# Side-chain changes in a minibinder against a Mucorales cyclin-domain protein

Target sequence: MIQQQAPTFNFLIIQPFVRPKNQKNNPCTKKSLPSVLIDFTAMTLCELLPTRRTIKEGRSLPELLFFVQKITHQAEINCRTLLVALIYLQRAKSHLPRRAVGCDDTAHRMFLGALLLASKFLKDSAWTTTTLTNRQLFHHCNGLFSMEEIYQLEKAFLKLIRYNCWLDDKDLNDFVLFHRQDFSI

Starting binder sequence: SSADAELLKGKTLADLAEFAEILKTFGWSPDVEVDDYEGEPQEKMLILALFAAQTPEQRAKTERKLARKRQ

This is the structural model for those sequences.
């Protein structure tokens, strides 16, 4: 008989064990994410844009890097949440047609959709103390997207991955191991 | 025979319209005008659906982009 145990996933490779909230001496609660992970996220988003990713009507790669870094820092997104968002972006990539091209904020829109879903999945199934609501994200975006746009991004991303939000420890470990060279590990 | 043809296999017109709305929400747009598309019928219908899903502003922007690409 299973009592009220946490979900079965375990990220020994990805993150140090996060101590229960009643143990406050853990220095791993730093708000900074590794730059290699921020860089990988921006590159993943760029790879969704098979053509025309650097044109004068589009936003530059340095701006995209800044956007990812800013949002993850301000929303206090932890490593686990960003890794889940990256997995969702990979799932979304398999459903994108090659005949379509992005616009100047397609990468930003894809990132926000993936991040919202990742935060909500982990809220339901993980020990995280942070949750990202649509209103919080609206605030962090500093007027770039309306509340309605953010709601539509969340809904559309969910449909794009065909509601396939579930993942476990194996999925996360496999993802990190597959990309170990990109993560410098 | 293309990856897009396999992705679109079996989709109805309603499925394609919904898919186009999803793509529009993220700002994805057609990379070719309908009259210039020479591929599979399902892909042509997706291109049509993408244009139909766009707002007038988005469509004008897409058409200007495609016109510049052709010149």
């Amino acid at each position: 008989m299973i009592q009220q145990q946490a979900p079965t996933f375990n990220f020994l490779i990805i993150q140090p064990f996060v101590r229960p909230k009643n143990q406050k001496n853990n220095p791993c609660t730093k708000k900074s994410l590794p730059s290699v992970l921020i860089d990988f996220t921006a590159m993943t988003l760029c790879e969704l844009l098979p053509t025309r990713r650097t044109i004068k009507e589009g936003r530059s790669l340095p701006e995209l890097l800044f956007f990812v870094q800013k949002i993850t820092h301000q929303a206090e997104i932890n490593c686990r949440t960003l890794l889940v968002a990256l997995i969702y972006l990979q799932r979304a990539k398999s459903h994108l047609p090659r005949r379509a091209v992005g616009c100047d904020d397609t990468a930003h829109r894809m990132f926000l959709g993936a991040l919202l879903l990742a935060s909500k999945f982990l809220k339901d199934s993980a020990w995280t103390t942070t949750t990202l609501t649509n209103r919080q994200l609206f605030h962090h975006c500093n007027g770039l997207f309306s509340m309605e746009e953010i709601y539509q991004l969340e809904k559309a991303f969910l449909k794009l991955i065909r509601y396939n939000c579930w993942l476990d420890d194996k999925d996360l470990n496999d993802f990190v191991l597959f990309h170990r060279q990109d993560f410098s590990i | 025979s293309s990856a897009d043809a396999e992705l679109l296999k079996g989709k109805t017109l309603a499925d394609l319209a919904e898919f186009a709305e999803i793509l529009k929400t993220f700002g994805w747009s057609p990379d070719v005008e309908v009259d210039d598309y020479e591929g599979e019928p399902q892909e042509k219908m997706l291109i049509l659906a993408l244009f139909a899903a766009q707002t007038p502003e988005q469509r004008a922007k897409t058409e200007r982009k495609l016109a510049r690409k052709r010149q």

The target is a cyclin N-terminal domain-containing protein from Mucorales, possibly a single domain of it. The site combines a loop, around P97 to G102, with a largely hydrophobic helical surface that includes M110, L153, A156, F157 and L160. The 71-residue binder meets it mainly through helix 1, helix 2 and the following loop. All structures and binding effects described here are computed, not measured. Each round alters the incumbent, the best design so far.

## 1. A3E/L7F

A3E/L7F likely makes a far poorer binder than the incumbent, here the starting design. In helix 1, L7 packs against target H95 and P97, while A3 grazes R98. Neither replacement keeps a steady contact, and binder D4 loses its hold on target P97 and R98. The larger side chains may unseat this helix.

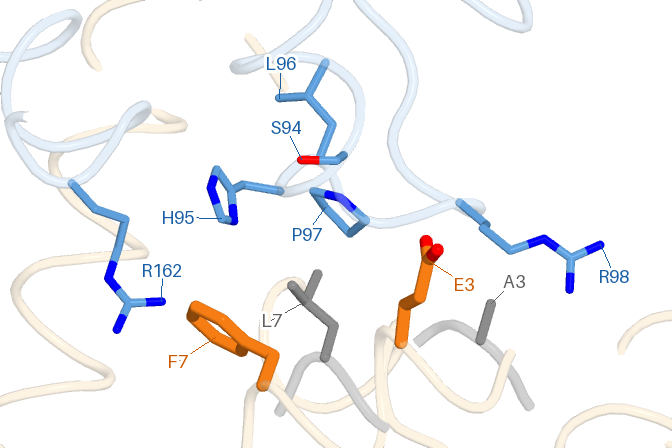
L7F and A3E near target H95, P97 and R98, with old side chains in gray, new ones in orange and target residues in blue. Here and below, any dashes link polar atoms that lie close in one sampled model; some don't hold up in repeat predictions, and the text doesn't count them.

## 2. F26D/K61A

Per the model, F26D/K61A probably lowers affinity sharply, and no reliable pose emerges. F26, in helix 2, normally nestles among target R109, M110, L153, A156 and F157, whereas K61, in helix 4, only brushes target D104. Placing a charge in that hydrophobic pocket is the likelier cause.

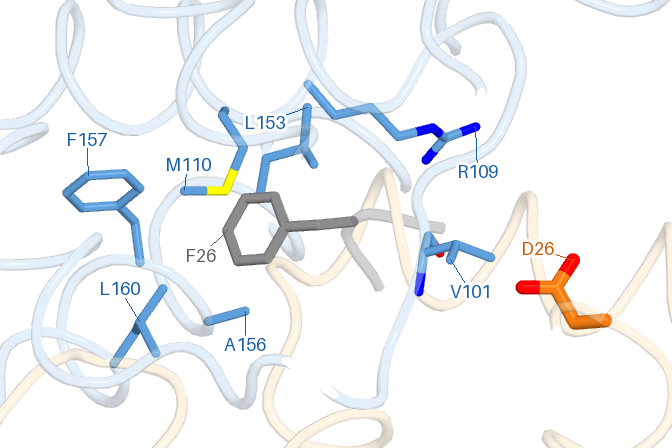
F26D, laid onto the earlier design's pose, with target M110, L153, A156 and F157.

## 3. K11M/W28F

For K11M/W28F the predicted call is better, and both changes enter the incumbent. Binder loop residue K11 lies near target R162, so neutral methionine plausibly relieves a repulsion. In the loop after helix 2, F28 gives up tryptophan's contact with target L48 but keeps L49, L96, A100, V101, G102 and T106. Either change could supply the gain.

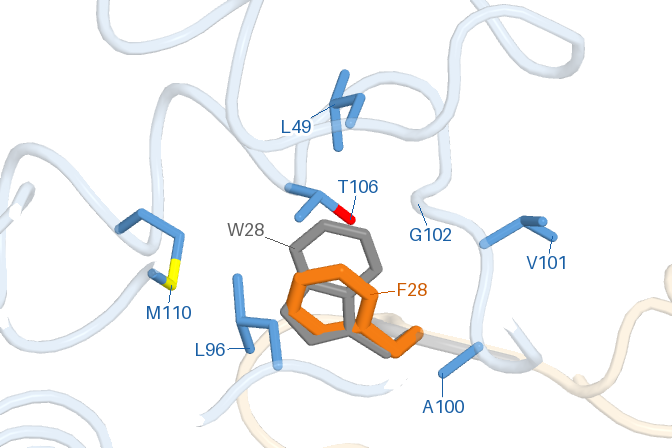
W28F with target L49, L96, A100, V101 and T106.

## 4. D4Y/K61F

D4Y/K61F is likely a much poorer binder than the incumbent. D4, in helix 1, hydrogen-bonds to the backbone of target R98 and R99. Tyrosine retains only packing on target P97, which binder L7 and L46 cease to touch. Position 61 has no steady contact before or after, so suspicion falls on the loss of the small polar side chain.

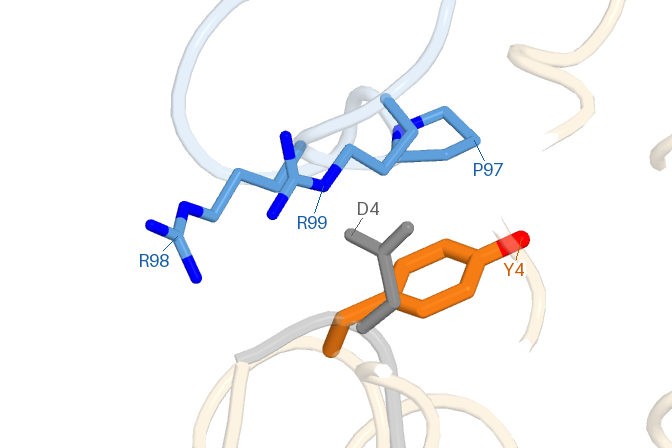
D4Y beside target P97, R98 and R99.

## 5. F26W/L50F

The model suggests that F26W/L50F greatly reduces affinity, and it cannot place the binder with confidence. Tryptophan preserves aromatic character but may be too large for the pocket holding F26. L50, in helix 3, lightly touches target R99 and A100, and added bulk there could also contribute.

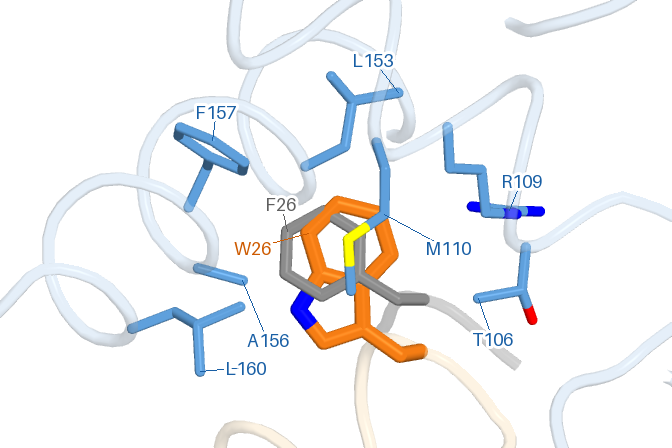
F26W with target T106, R109, M110, L153 and F157.

## 6. F26Q/E43Q

The computed verdict on F26Q/E43Q is far worse, again without a dependable pose. E43, in helix 3, has no steady target contact to lose. Glutamine at binder position 26 is uncharged, but its amide probably suits the hydrophobic pocket poorly, since burying it means shedding bound water.

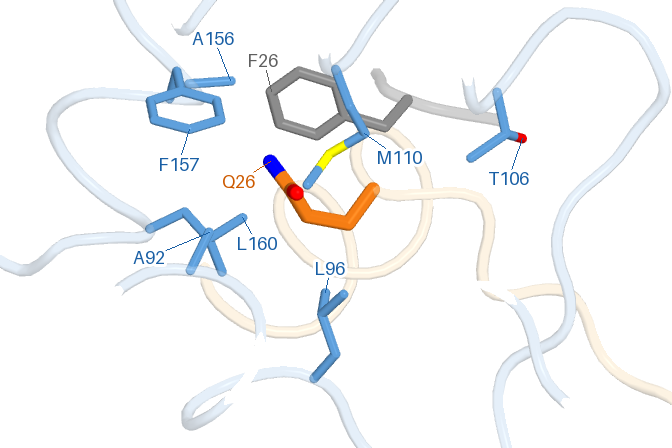
F26Q, laid onto the earlier design's pose, with target L96, M110, A156 and F157.

## 7. E43Q/L50K

E43Q/L50K is likely on par with the incumbent and is not retained. Neither new helix 3 residue steadily touches the target. Elsewhere, binder D36 gains a salt bridge to target R99, while D4 loses its hydrogen bond to that residue. The apparent tolerance of E43Q points to F26Q as the trouble in round 6.

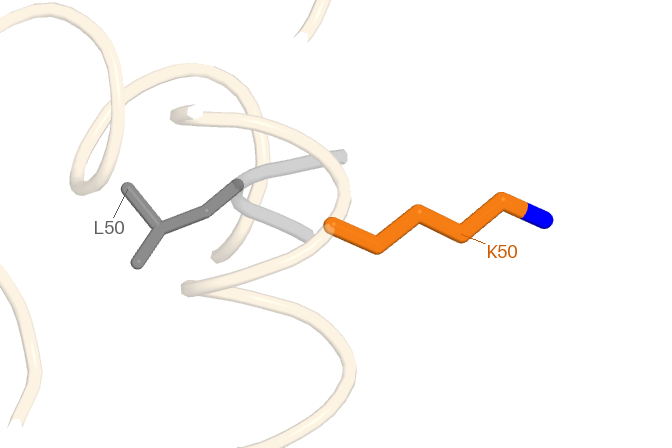
L50K, with the old binder laid onto the new pose and no target residue close enough to be drawn.

## 8. F26V/L46I

According to the model, F26V/L46I probably weakens binding severely. In helix 3, I46 packs on target P97 just as leucine does. V26, however, reaches only target M110 of the pocket that phenylalanine fills. Hydrophobicity alone seems insufficient here without the reach of the ring.

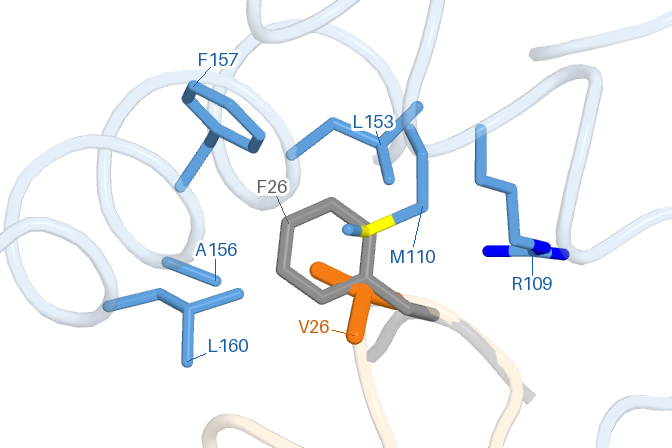
F26V with target M110, L153, A156, F157 and L160.

## 9. I22K/L46I

For I22K/L46I the prediction is far worse, with no trustworthy pose. I22, in helix 2, rests on target A156, K159 and L160. Lysine would put a positive charge on this nonpolar patch, next to another lysine. That is a plausible cause, although L46I appears in two heavy predicted losses and cannot be cleared.

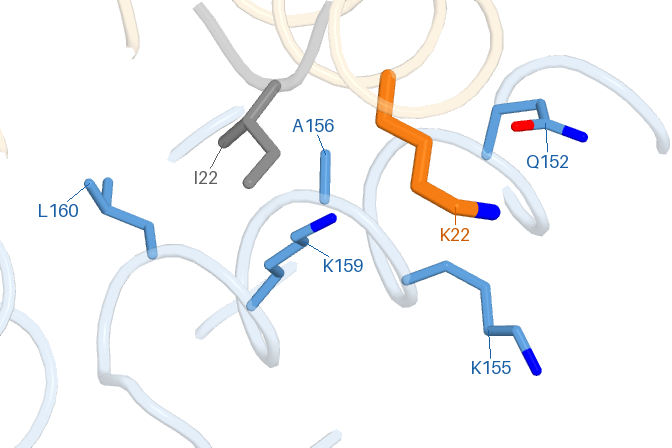
I22K beside target A156, K159 and L160.

## 10. M11Y/P30S

M11Y/P30S likely gives a poorer binder than the incumbent. Y11 hydrogen-bonds to target R162, which methionine only skims. In the binder loop, P30 lightly touches target R99 and V101, and serine grazes R99 alone. Binder D4 also loses contacts with target P97 and R99. The new bond seems not to offset these losses, or perhaps the greater flexibility of serine.

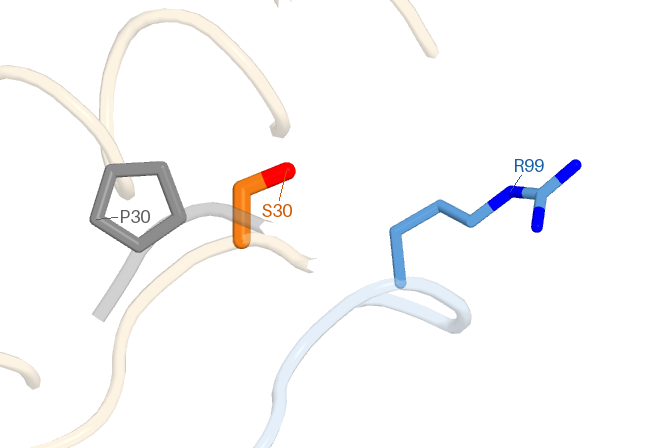
P30S beside target R99.

## 11. F19V/P30L

Per the model, F19V/P30L probably lowers affinity. L30 improves on proline's slight contact by packing against target P97, R99 and A100. However, V19 in helix 2 no longer reaches target P97 as phenylalanine does, and binder D31 loses its salt bridge to target R99. These losses may outweigh the added loop packing.

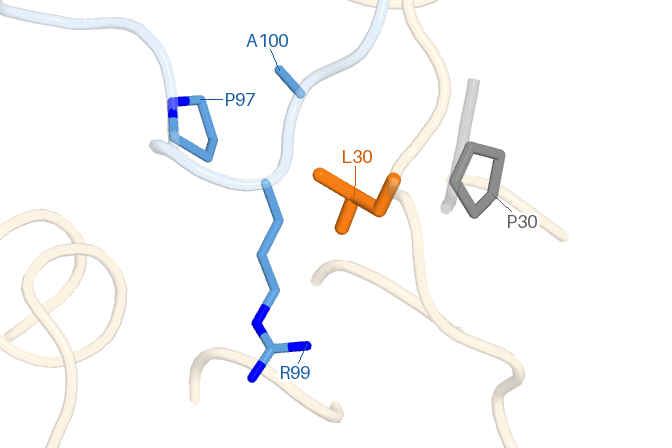
P30L with target P97, R99 and A100.

## 12. D4Q/I22Y

The predicted call on D4Q/I22Y is worse. Q4 keeps aspartate's packing and its hydrogen bond to the backbone of target R98, but drops the bond to R99. Y22 still lies on target A156 and K159 but misses L160. Each substitute reproduces only part of the original fit, and either could be responsible.

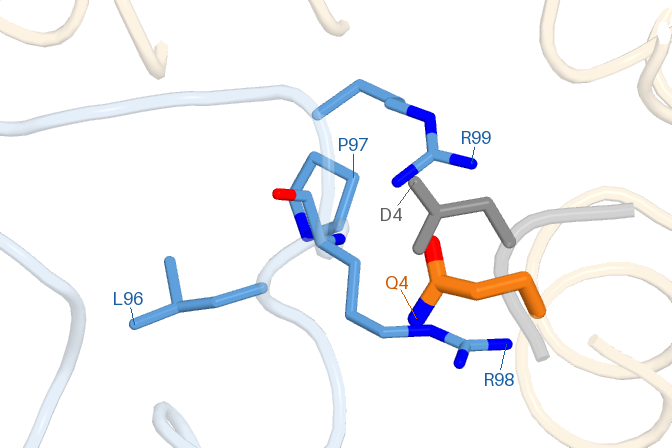
D4Q beside target L96, P97, R98 and R99.

## 13. F28V/K61R

F28V/K61R likely binds about as well as the incumbent, which stays in place. V28 keeps only target L49 from phenylalanine's broad footprint, and R61, like lysine, makes no steady contact. Binder G27 gains a backbone hydrogen bond to target C103, and A3 packs on target R98. These may compensate, but a ring at position 28 appears dispensable.

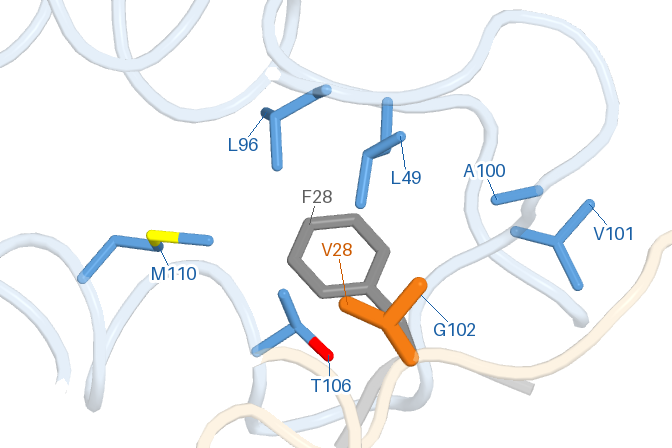
F28V with target L49, L96, A100, V101 and T106.

## 14. E18Y/K24R

The model indicates that E18Y/K24R probably boosts affinity, and the pair is carried forward. Both lie in helix 2, where position 24 has no steady target contact with either side chain. Y18 trades glutamate's salt bridge to target K159 for packing against it. A ring along the lysine's hydrocarbon chain may be worth more than an exposed ion pair, though K24R could also contribute.

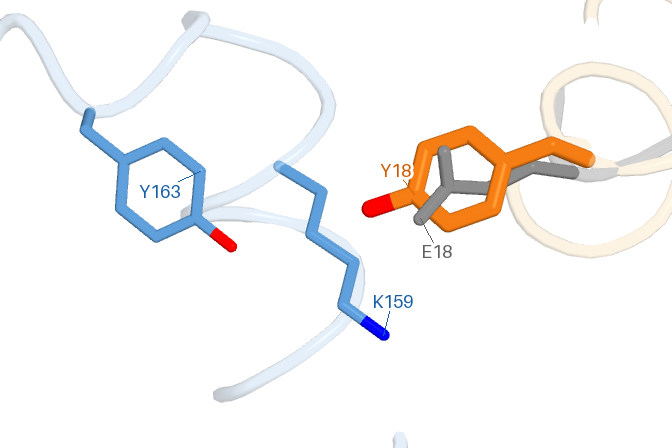
E18Y near target K159 and Y163.

## 15. L7Y/I22M

The computed call for L7Y/I22M is far worse. M22 touches target A156, K159 and L160, as isoleucine does. Y7 loses leucine's contacts with target H95 and P97, and binder D4 loses its backbone bonds to target R98 and R99. The resemblance to round 1 suggests that an aromatic residue at position 7 displaces helix 1.

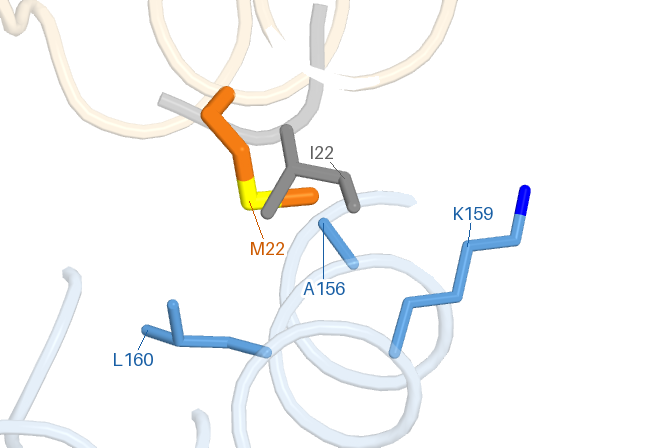
I22M beside target A156, K159 and L160.

## 16. P30I/K69H

P30I/K69H is likely a better binder than the incumbent and replaces it. I30 packs on target P97, R99 and A100, while position 69 in helix 4 remains without steady contact. Binder S29 gains a hydrogen bond to target R52, and D36 takes over from D31 in the salt bridge to target R99. Leucine makes the same contacts in round 11, which hints that F19V is the liability there, although neither round isolates position 30.

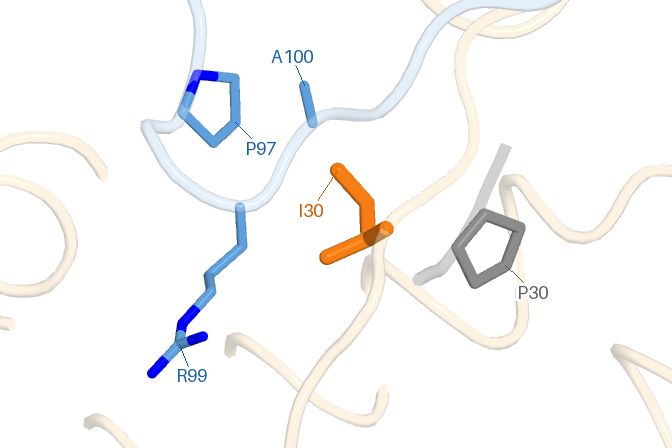
P30I with target P97, R99 and A100.

## The resulting design and what the target favors

The best design overall comes from round 16 and carries K11M/E18Y/K24R/W28F/P30I/K69H. It is predicted to bind far better than the start, with a confidently modelled interface.

Final binder sequence: SSADAELLKGMTLADLAYFAEILRTFGFSIDVEVDDYEGEPQEKMLILALFAAQTPEQRAKTERKLARHRQ

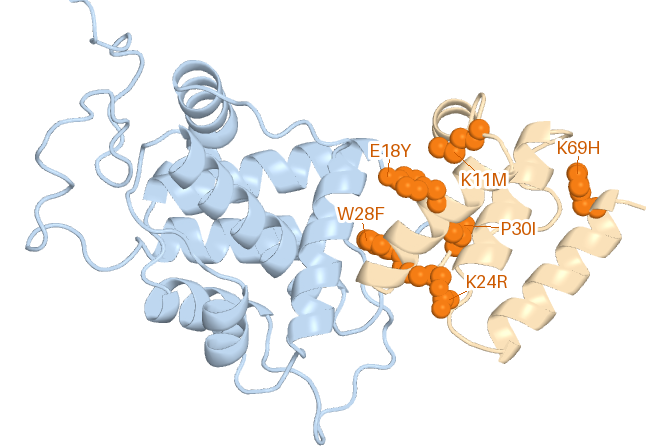
The whole final complex, with the target in pale blue, the binder in pale orange and side chains that differ from the start as orange spheres.

The predictions favor a binder anchored by F26 in the pocket around target M110, L153 and F157, with I22 on the neighboring A156 and L160. Every variant that replaces either residue fares worse, although each carries a second change. Around target P97, they favor keeping binder L7 and F19, with D4 bonding to the backbone of target R98.

The binder loop needs its backbone pairing, S29 with target V101 and D31 with target R99, to resemble the modelled pose, but its side chains have more latitude. Position 28 accepts hydrophobic residues of different sizes, and the best design has isoleucine at 30. At the rim, the predicted gains accompany neutral methionine at 11, near target R162, and tyrosine at 18, against target K159.

The predictions argue against polar, smaller or bulkier residues at binder position 26, a positive charge at 22, and aromatic rings at 4 or 7.